# Varying a nanobody against a ribonuclease P protein

The target was the protein component of ribonuclease P from Hyphomicrobiales, and the binder was a nanobody of 115 residues.

Target sequence: MNKPKQILRLRKRAEFLALRNGEKRRGPLFLLEVRERTEEESQTAKIGEKPRAGFTVTKKNGNAVIRNRIRRRLREAVRCHAGRDMAPSTDYVIVAREQALTAPFSRLTEELSRRIKAKGERRGDGKRRTERPESGPVNGK

Starting nanobody: QLQLVESGGGLVQAGGSMRLSCAASRNIYTYSLGWHRQAPGKQRELVAKIRVYRAMDADSVKGRFTISRDNTKNTVYLQMNSLKVEDTAVYYCAAYDFFTGKTYWGQGTQVTVSS

Computed backbone of the complex, before any changes:
């Protein structure tokens, strides 16, 4: 028996803030923030290579009822569809735009899948351009 | 399903360099990728792995081997420098699917390092 899909959720503010230093992928329905975790981060969180998803819906998107509906649509799109396209050991934050409320669900899943796949992927060495200093981990190891 | 075919192995002198390639039959970007090796009489061991951007190499080859991936060509590479006789082994490409827990293996390519 195959196990159910295992897309974990981002829960802590620090986890969301870490993605501010990540890659940005703009779409018509949302902004996608993407960041590969370090080995240490995965070990500390005890999550293996599972991807994680977080959802940001700000007050500019509407009242609480509207925001909760957007969150629910995005969570369902990831859980049932676009999550299959996520990369190992990678955190994703989906920052909603107002159009995420009204777009057909199939378009929402399609756009999420398109942006989740390795668009803007680097040459085979896997490195991405370094962010500005303020955008990196702040801890002074 | 996913098929992996290694190439680039052969005979090389100690101190030399060699680059292995692994061609995948399908898109590989949702897989964790790695190279393993098995010397005669020894167990298969991880040599290097890469997830999306972050790579690591095993202590036994630290600083000498570099794994990379090119998702647009569905290909994984292993650059091996400063080769030693102890690096003689069959080298295997591996792809791990975290959804199913299944690992896909290539058939291997022989690397022989002569003194």
């Amino acid at each position: 028996m195959n196990k159910p899909k295992q897309i974990l959720r981002l829960r802590k503010r620090a986890e969301f803030l870490a993605l501010r230093n990540g890659e940005k992928r703009r779409g018509p329905l949302f902004l996608l923030e993407v960041r590969e975790r370090t080995e240490e981060e995965s070990q500390t969180a005890k999550i293996g290579e599972k991807p994680r998803a977080g959802f940001t819906v700000t007050k500019k998107n509407g009242n609480a009822v509207i925001r909760n509906r957007i969150r629910r649509r995005l969570r369902e799109a990831v859980r049932c569809h676009a999550g299959r396209d996520m990369a190992p050991s990678t955190d994703y934050v989906i920052v909603a735009r107002e159009q995420a409320l009204t777009a057909p669900f199939s378009r929402l899943t399609e756009e999420l899948s398109r942006r989740i796949k390795a668009k803007g992927e680097r040459r085979g060495d896997g490195k991405r351009r370094t962010e500005r200093p303020e955008s990196g981990p702040v801890n002074g190891k | 399903q996913l098929q992996l075919v290694e190439s680039g192995g052969g005979l090389v002198q100690a101190g030399g360099s060699m680059r292995l390639s692994c061609a995948a039959s399908r898109n590989i970007y949702t897989y964790s990728l790695g190279w393993h090796r098995q010397a005669p009489g020894k167990q298969r061991e991880l040599v290097a792995k890469i997830r999306v951007y972050r790579a690591m190499d095993a202590d036994s080859v630290k600083g000498r081997f570099t794994i990379s991936r090119d998702n647009t060509k569905n290909t994984v590479y292993l650059q091996m420098n400063s080769l030693k006789v102890e690096d003689t082994a069959v080298y295997y490409c591996a792809a791990y699917d975290f959804f199913t827990g299944k690992t896909y293996w290539g058939q291997g390519t022989q690397v022989t390092v002569s003194s």

Residues are numbered sequentially along each chain, without an antibody numbering scheme. Every statement about binding was inferred from predicted structures, and neither structures nor outcomes were measured.

The site on the target included a stretch from strand residue E36 to helical E39, a loop carrying E49, K50 and P51, and a helix bearing R84 and D85 that led into the loop from M86 to S89. The nanobody's CDR2 lay along the first stretch, CDR1 reached target E49, D85 and K117, and CDR3 met target P51, R84, P88 and the N-terminal segment. Each round mutated the best design so far, called the parent sequence, and was judged against it.

## Round 1: S32R and F98D

In the binder, CDR1 residue S32 hydrogen-bonded to target E49, and CDR3 residue F98 rested against target P51 and P88. The predicted effect of S32R with F98D on binding was strongly detrimental.

The variant could not be placed reliably on the target. Aspartate is probably a poor substitute for a ring lying against prolines, and arginine may have crowded the serine's space, but the two effects were not separated.

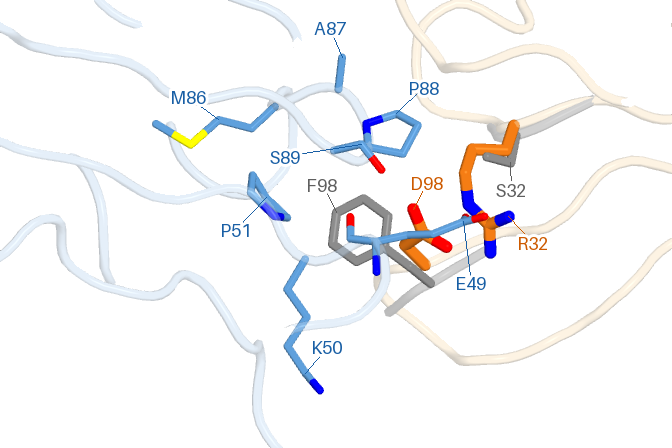
S32R and F98D laid onto the parent's pose near target E49, P51 and P88, with old side chains in gray, new ones in orange and target residues in blue. Here and below, any dashes link polar atoms that lie close in one sampled model; only those that persist from model to model count as bonds in the text.

## Round 2: Y53T and T100D

Binder Y53, in CDR2, made a backbone hydrogen bond to target E36 and leaned on target R122, while T100, in CDR3, had no steady partner. Predicted binding strength for the Y53T and T100D variant was higher than for the parent sequence, and both mutations were carried forward.

T53 kept the backbone bond and added another hydrogen bond to target E36, although binder R51 lost its salt bridge to that glutamate. D100 made no steady contact. A short hydroxyl side chain plausibly suited the carboxylate, but either mutation could have supplied the gain.

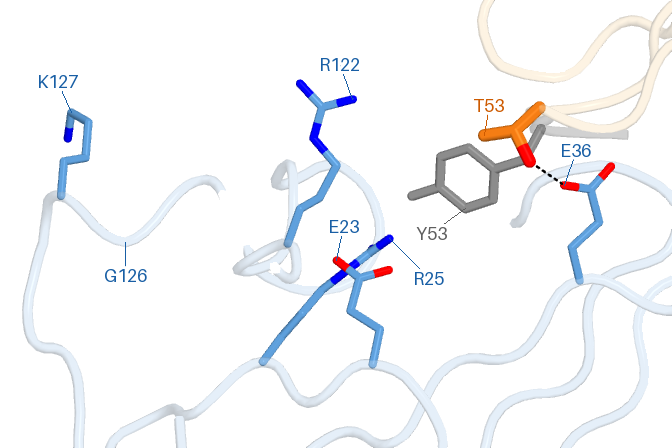
Y53T with target R25, E36 and R122.

## Round 3: S32N and Y96P

Binder S32 and CDR3 residue Y96 both met target E49, the first by a hydrogen bond and the second by packing. Given S32N and Y96P, the model expected greatly diminished binding.

No trustworthy pose emerged. The pair altered two partners of the same glutamate, and proline, which restricts the backbone, may also have distorted the base of CDR3.

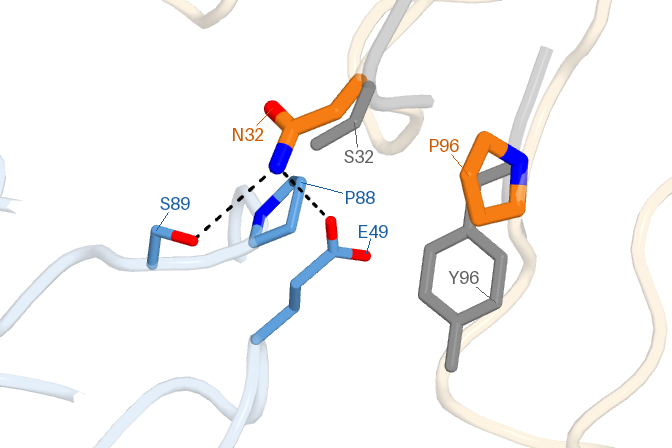
S32N and Y96P with target E49, P88 and S89.

## Round 4: T30V

Binder T30, in CDR1, sat against target D85. With T30V, the nanobody was expected to bind far less avidly than the parent sequence.

Its position on the target became uncertain. Valine is about the size of threonine but has a methyl in place of the hydroxyl, so polarity may have mattered, either beside the target's aspartate or for the shape of CDR1.

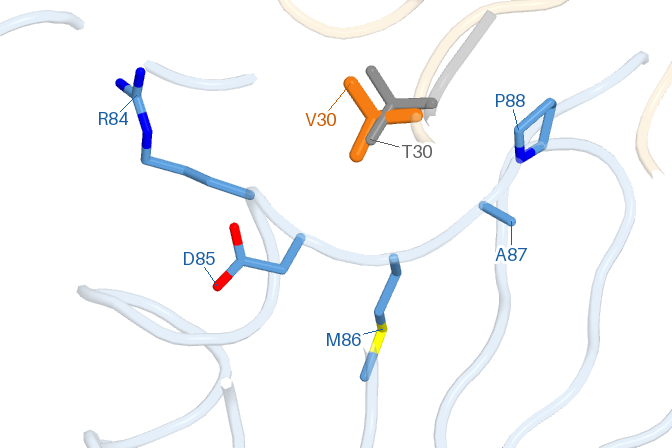
T30V with the target stretch from R84 to P88.

## Round 5: M56T

The mutation M56T changed a CDR2 residue with no steady target contact. Predicted affinity was roughly maintained, and the parent sequence was retained.

T56 only grazed target E39, which suggested a position at the margin of the interface.

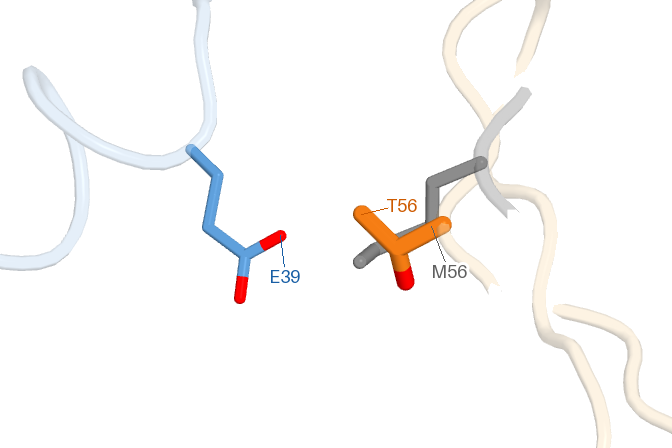
M56T with target E39.

## Round 6: Y31D and Y96A

Binder Y31, in CDR1, brushed target P88, and binder Y96 lay against target E49. The computed effect of Y31D with Y96A on binding was severely detrimental.

The prediction did not settle on a binding arrangement. Removing two aromatic rings may have cost both packing and support for the binder's loops, although neither mutation was tested alone.

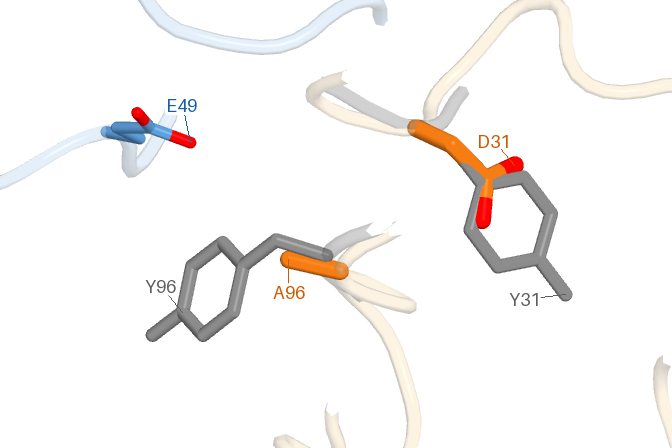
Y31D and Y96A laid onto the parent's pose, with target E49.

## Round 7: R54T

Binder R54, in CDR2, made a backbone hydrogen bond to target E36, bonded to the backbone of target E36 and R37, and packed against E36 and T38. Modelled binding strength for the R54T variant was lower than for the parent sequence.

T54 still hydrogen-bonded to target E36, and binder R51 regained its salt bridge there, but the contacts with target R37 and T38 were gone. Threonine was probably too short to follow the target's backbone as arginine had.

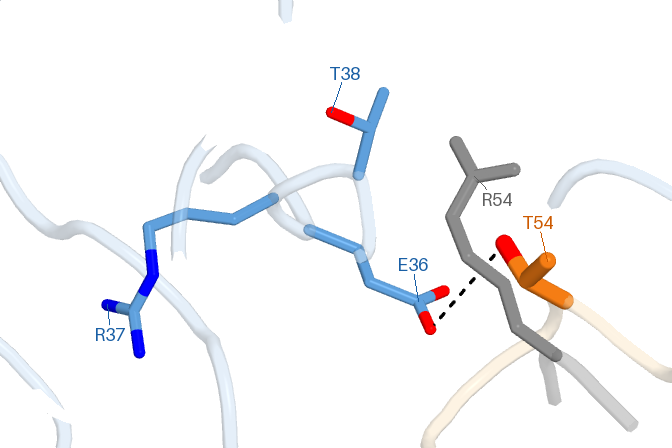
R54T with target E36, R37 and T38.

## Round 8: G101D

Binder G101, in CDR3, had no lasting contact with the target. Given G101D, the model expected improved binding, and the mutation joined the parent sequence.

D101 had no steady partner either, so the contacts did not explain the gain. Replacing glycine may have stiffened the loop, or a negative charge may have suited the target's lysine-rich N-terminal segment.

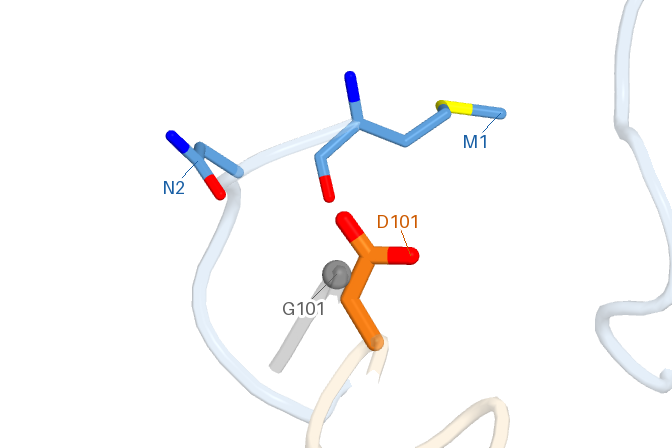
G101D with target M1 and N2.

## Round 9: A55D

Binder A55 followed R54 in CDR2 and had no consistent partner on the target. With A55D, the nanobody was predicted to bind much less avidly than the parent sequence.

There was no dependable pose from which to read a cause. A larger, charged side chain may have disturbed the neighboring CDR2 residues that held target E36.

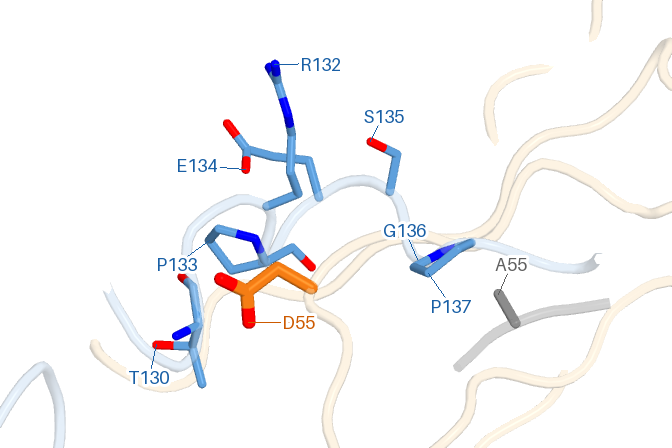
A55D laid onto the parent's pose, with target residues including R132, E134 and P137.

## Round 10: F99N

The mutation F99N replaced a CDR3 ring that lay against target K5, I7 and R84. Computed affinity stayed about the same, and the mutation was not adopted.

The pose shifted, leaving N99 in only glancing contact with target K3, K5 and R84, and binder F98 lost a contact with target A87. The ring at position 99 therefore appeared dispensable despite its packing.

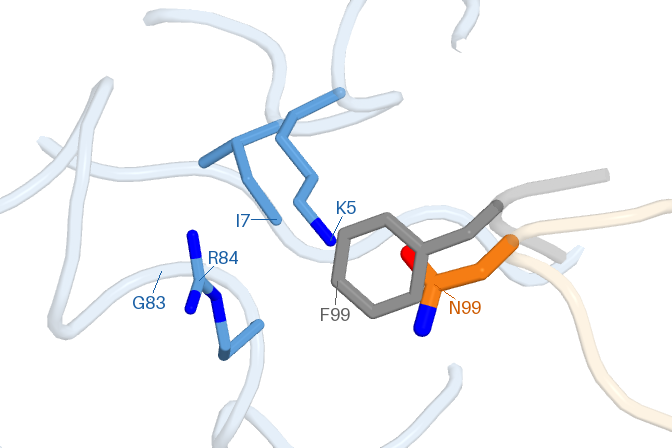
F99N with target K5, I7, G83 and R84.

## Round 11: T30W

Binder T30 still rested on target D85. The predicted effect of T30W on binding was highly detrimental.

The complex could not be modelled with confidence. Tryptophan may have been too bulky, but size could not account for the earlier result with valine. Both mutations removed the hydroxyl, making its loss the simplest shared explanation.

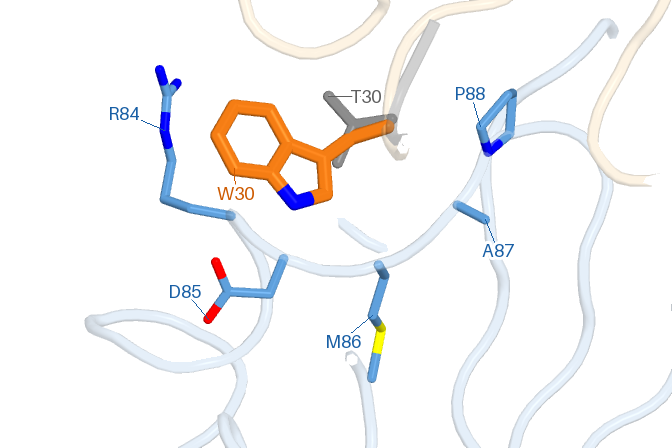
T30W with target D85 and its neighbors from R84 to P88.

## Round 12: A55P

The mutation A55P returned to the CDR2 alanine that lacked a steady target contact. Predicted binding strength for this variant was lower than for the parent sequence.

P55 gained no partner, while binder R54 lost its hydrogen bond to the backbone of target R37 and its packing against target T38. Together with A55D, this suggested that alanine mattered by letting its neighbor sit properly.

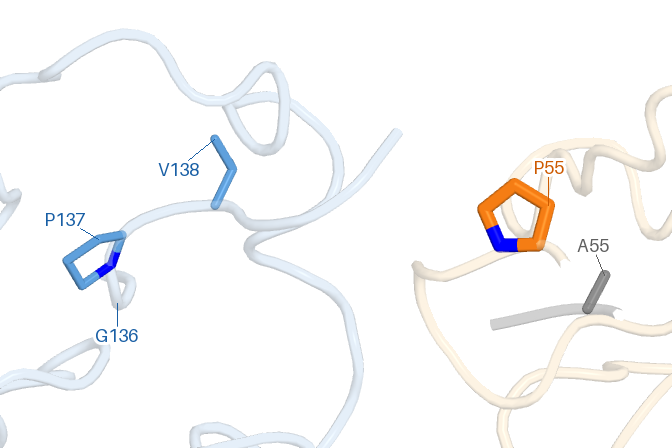
A55P with target G136, P137 and V138.

## Round 13: V52A and M56T

Binder V52, in CDR2, packed against target E36 and made a backbone hydrogen bond to it, whereas binder M56 had no regular contact. Given V52A and M56T, the model expected improved binding, and both were carried forward.

A52 preserved both interactions with target E36, and T56 lightly touched target E39. Because M56T alone had been about neutral, V52A was the likelier contributor, although that comparison used an earlier parent. The contacts offered no clear reason; a smaller side chain may have eased the fit against the target's strand.

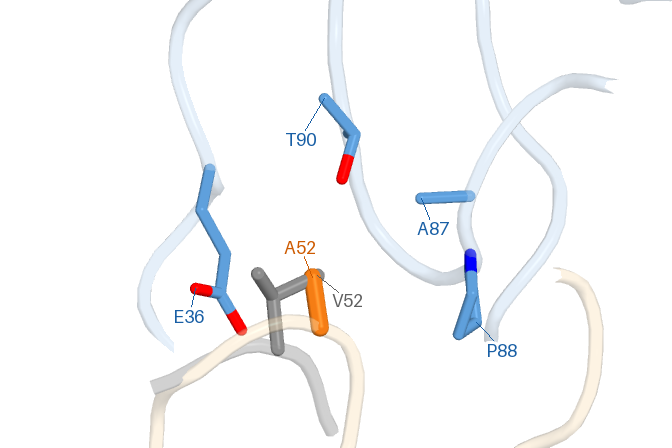
V52A with target E36, A87, P88 and T90.

## Round 14: R51S and R54N

Binder R51, in CDR2, formed a salt bridge with target E39 and packed against target E39, E49 and S89, while binder R54 held the target from E36 to T38. With R51S and R54N, the nanobody was expected to bind far less avidly than the parent sequence.

S51 made only a hydrogen bond to target E36, and N54 kept contact with target E36 and R37 but not T38. Binder S32 gained packing against target P88, and binder Y29 lost it against target D85. Removing two long, positive side chains from an acidic patch was the likely cost, though their shares were unresolved.

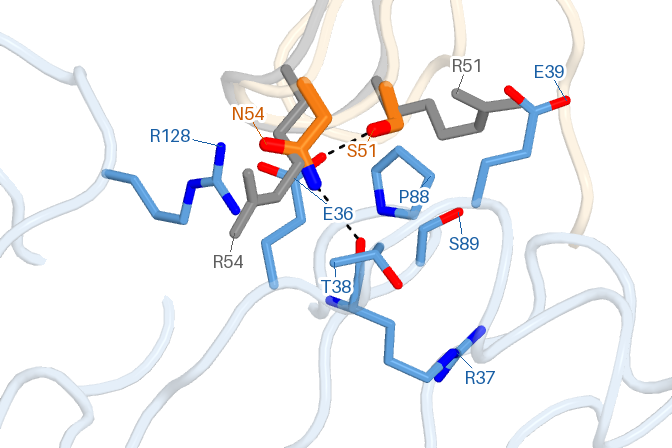
R51S and R54N with target E36 to E39, P88 and S89.

## Round 15: Y96F and F98E

The mutations Y96F and F98E changed two CDR3 rings, the first lying against target E49 and the second against target E49, K50, P51 and P88. Predicted affinity worsened sharply.

F96 scarcely reached target E49. E98 formed a salt bridge with target K50 and a hydrogen bond to the backbone of target E49, but it left both prolines and brought its negative charge close to that glutamate. Elsewhere, binder R54 approached the like-charged target R35, and binder F99 lost target I7. Repulsion and lost packing probably outweighed the new bonds, and the missing tyrosine hydroxyl may have contributed.

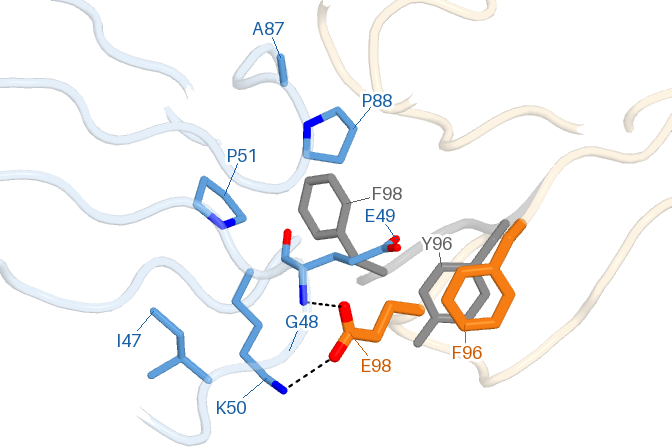
Y96F and F98E with target E49, K50, P51 and P88.

## Round 16: S32R and F98D

The pair S32R and F98D was applied to the updated parent, in which binder S32 bonded to target E49 and binder F98 contacted target E49, K50, P51 and P88. The modelled effect on binding was again strongly detrimental.

As before, no convincing pose was found. The mutations adopted since round 1 evidently could not compensate for this pair.

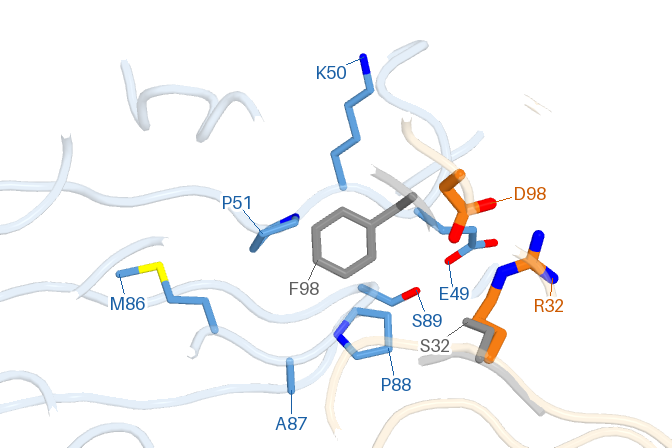
S32R and F98D laid onto the parent's pose, with target E49 to P51 and M86 to S89.

## Round 17: F98W

The mutation F98W enlarged the CDR3 ring that lay against target E49, K50, P51 and P88. Predicted binding strength for this variant was higher than for the parent sequence, and the mutation was kept.

W98 retained target P51 and P88, exchanged E49 and K50 for target Q6, I7, R84 and M86, and hydrogen-bonded to the M86 backbone. Binder Y29 lost its packing against target D85, as did binder F99 against target K5 and I7. The indole's broader surface and its NH donor probably more than repaid those losses.

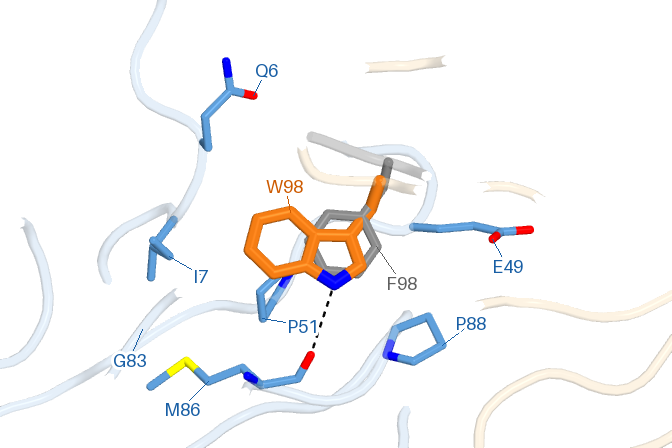
F98W with target Q6, I7, P51, M86 and P88.

## The resulting design and what the target wants

The best design overall came from round 17 and carried V52A, Y53T, M56T, F98W, T100D and G101D. Its predicted binding was far better than that of the starting nanobody, and its interface was modelled with confidence.

Final nanobody: QLQLVESGGGLVQAGGSMRLSCAASRNIYTYSLGWHRQAPGKQRELVAKIRATRATDADSVKGRFTISRDNTKNTVYLQMNSLKVEDTAVYYCAAYDWFDDKTYWGQGTQVTVSS

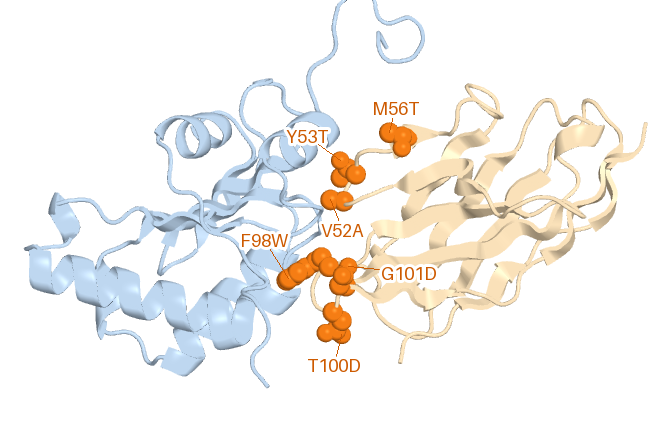
The whole final complex, with the target in pale blue, the binder in pale orange and side chains that differ from the start as orange spheres.

The predictions favored positive and hydrogen-bonding side chains facing the target's glutamates. In the final model, binder K49 and R51 formed salt bridges with target E49, R51 also paired with target E39, and binder S32 and Y96 contacted E49. Target E36 was best served by a small residue at binder position 52, threonine at 53 and arginine at 54.

In CDR3, the predictions favored a large aromatic residue at 98, preferably tryptophan, against target P51 and P88. They also favored designs with aspartates at binder positions 100 and 101, with D100 ultimately pairing with target K3. Binder positions 56 and 99 tolerated the polar replacements tried.

The predictions argued against hydrophobic replacements for binder T30, aspartate or proline at 55, and shortening R54. Variants that changed binder Y31, S32, R51 or Y96, or put an acid at 98, also fared much worse, though those mutations were tested only in pairs.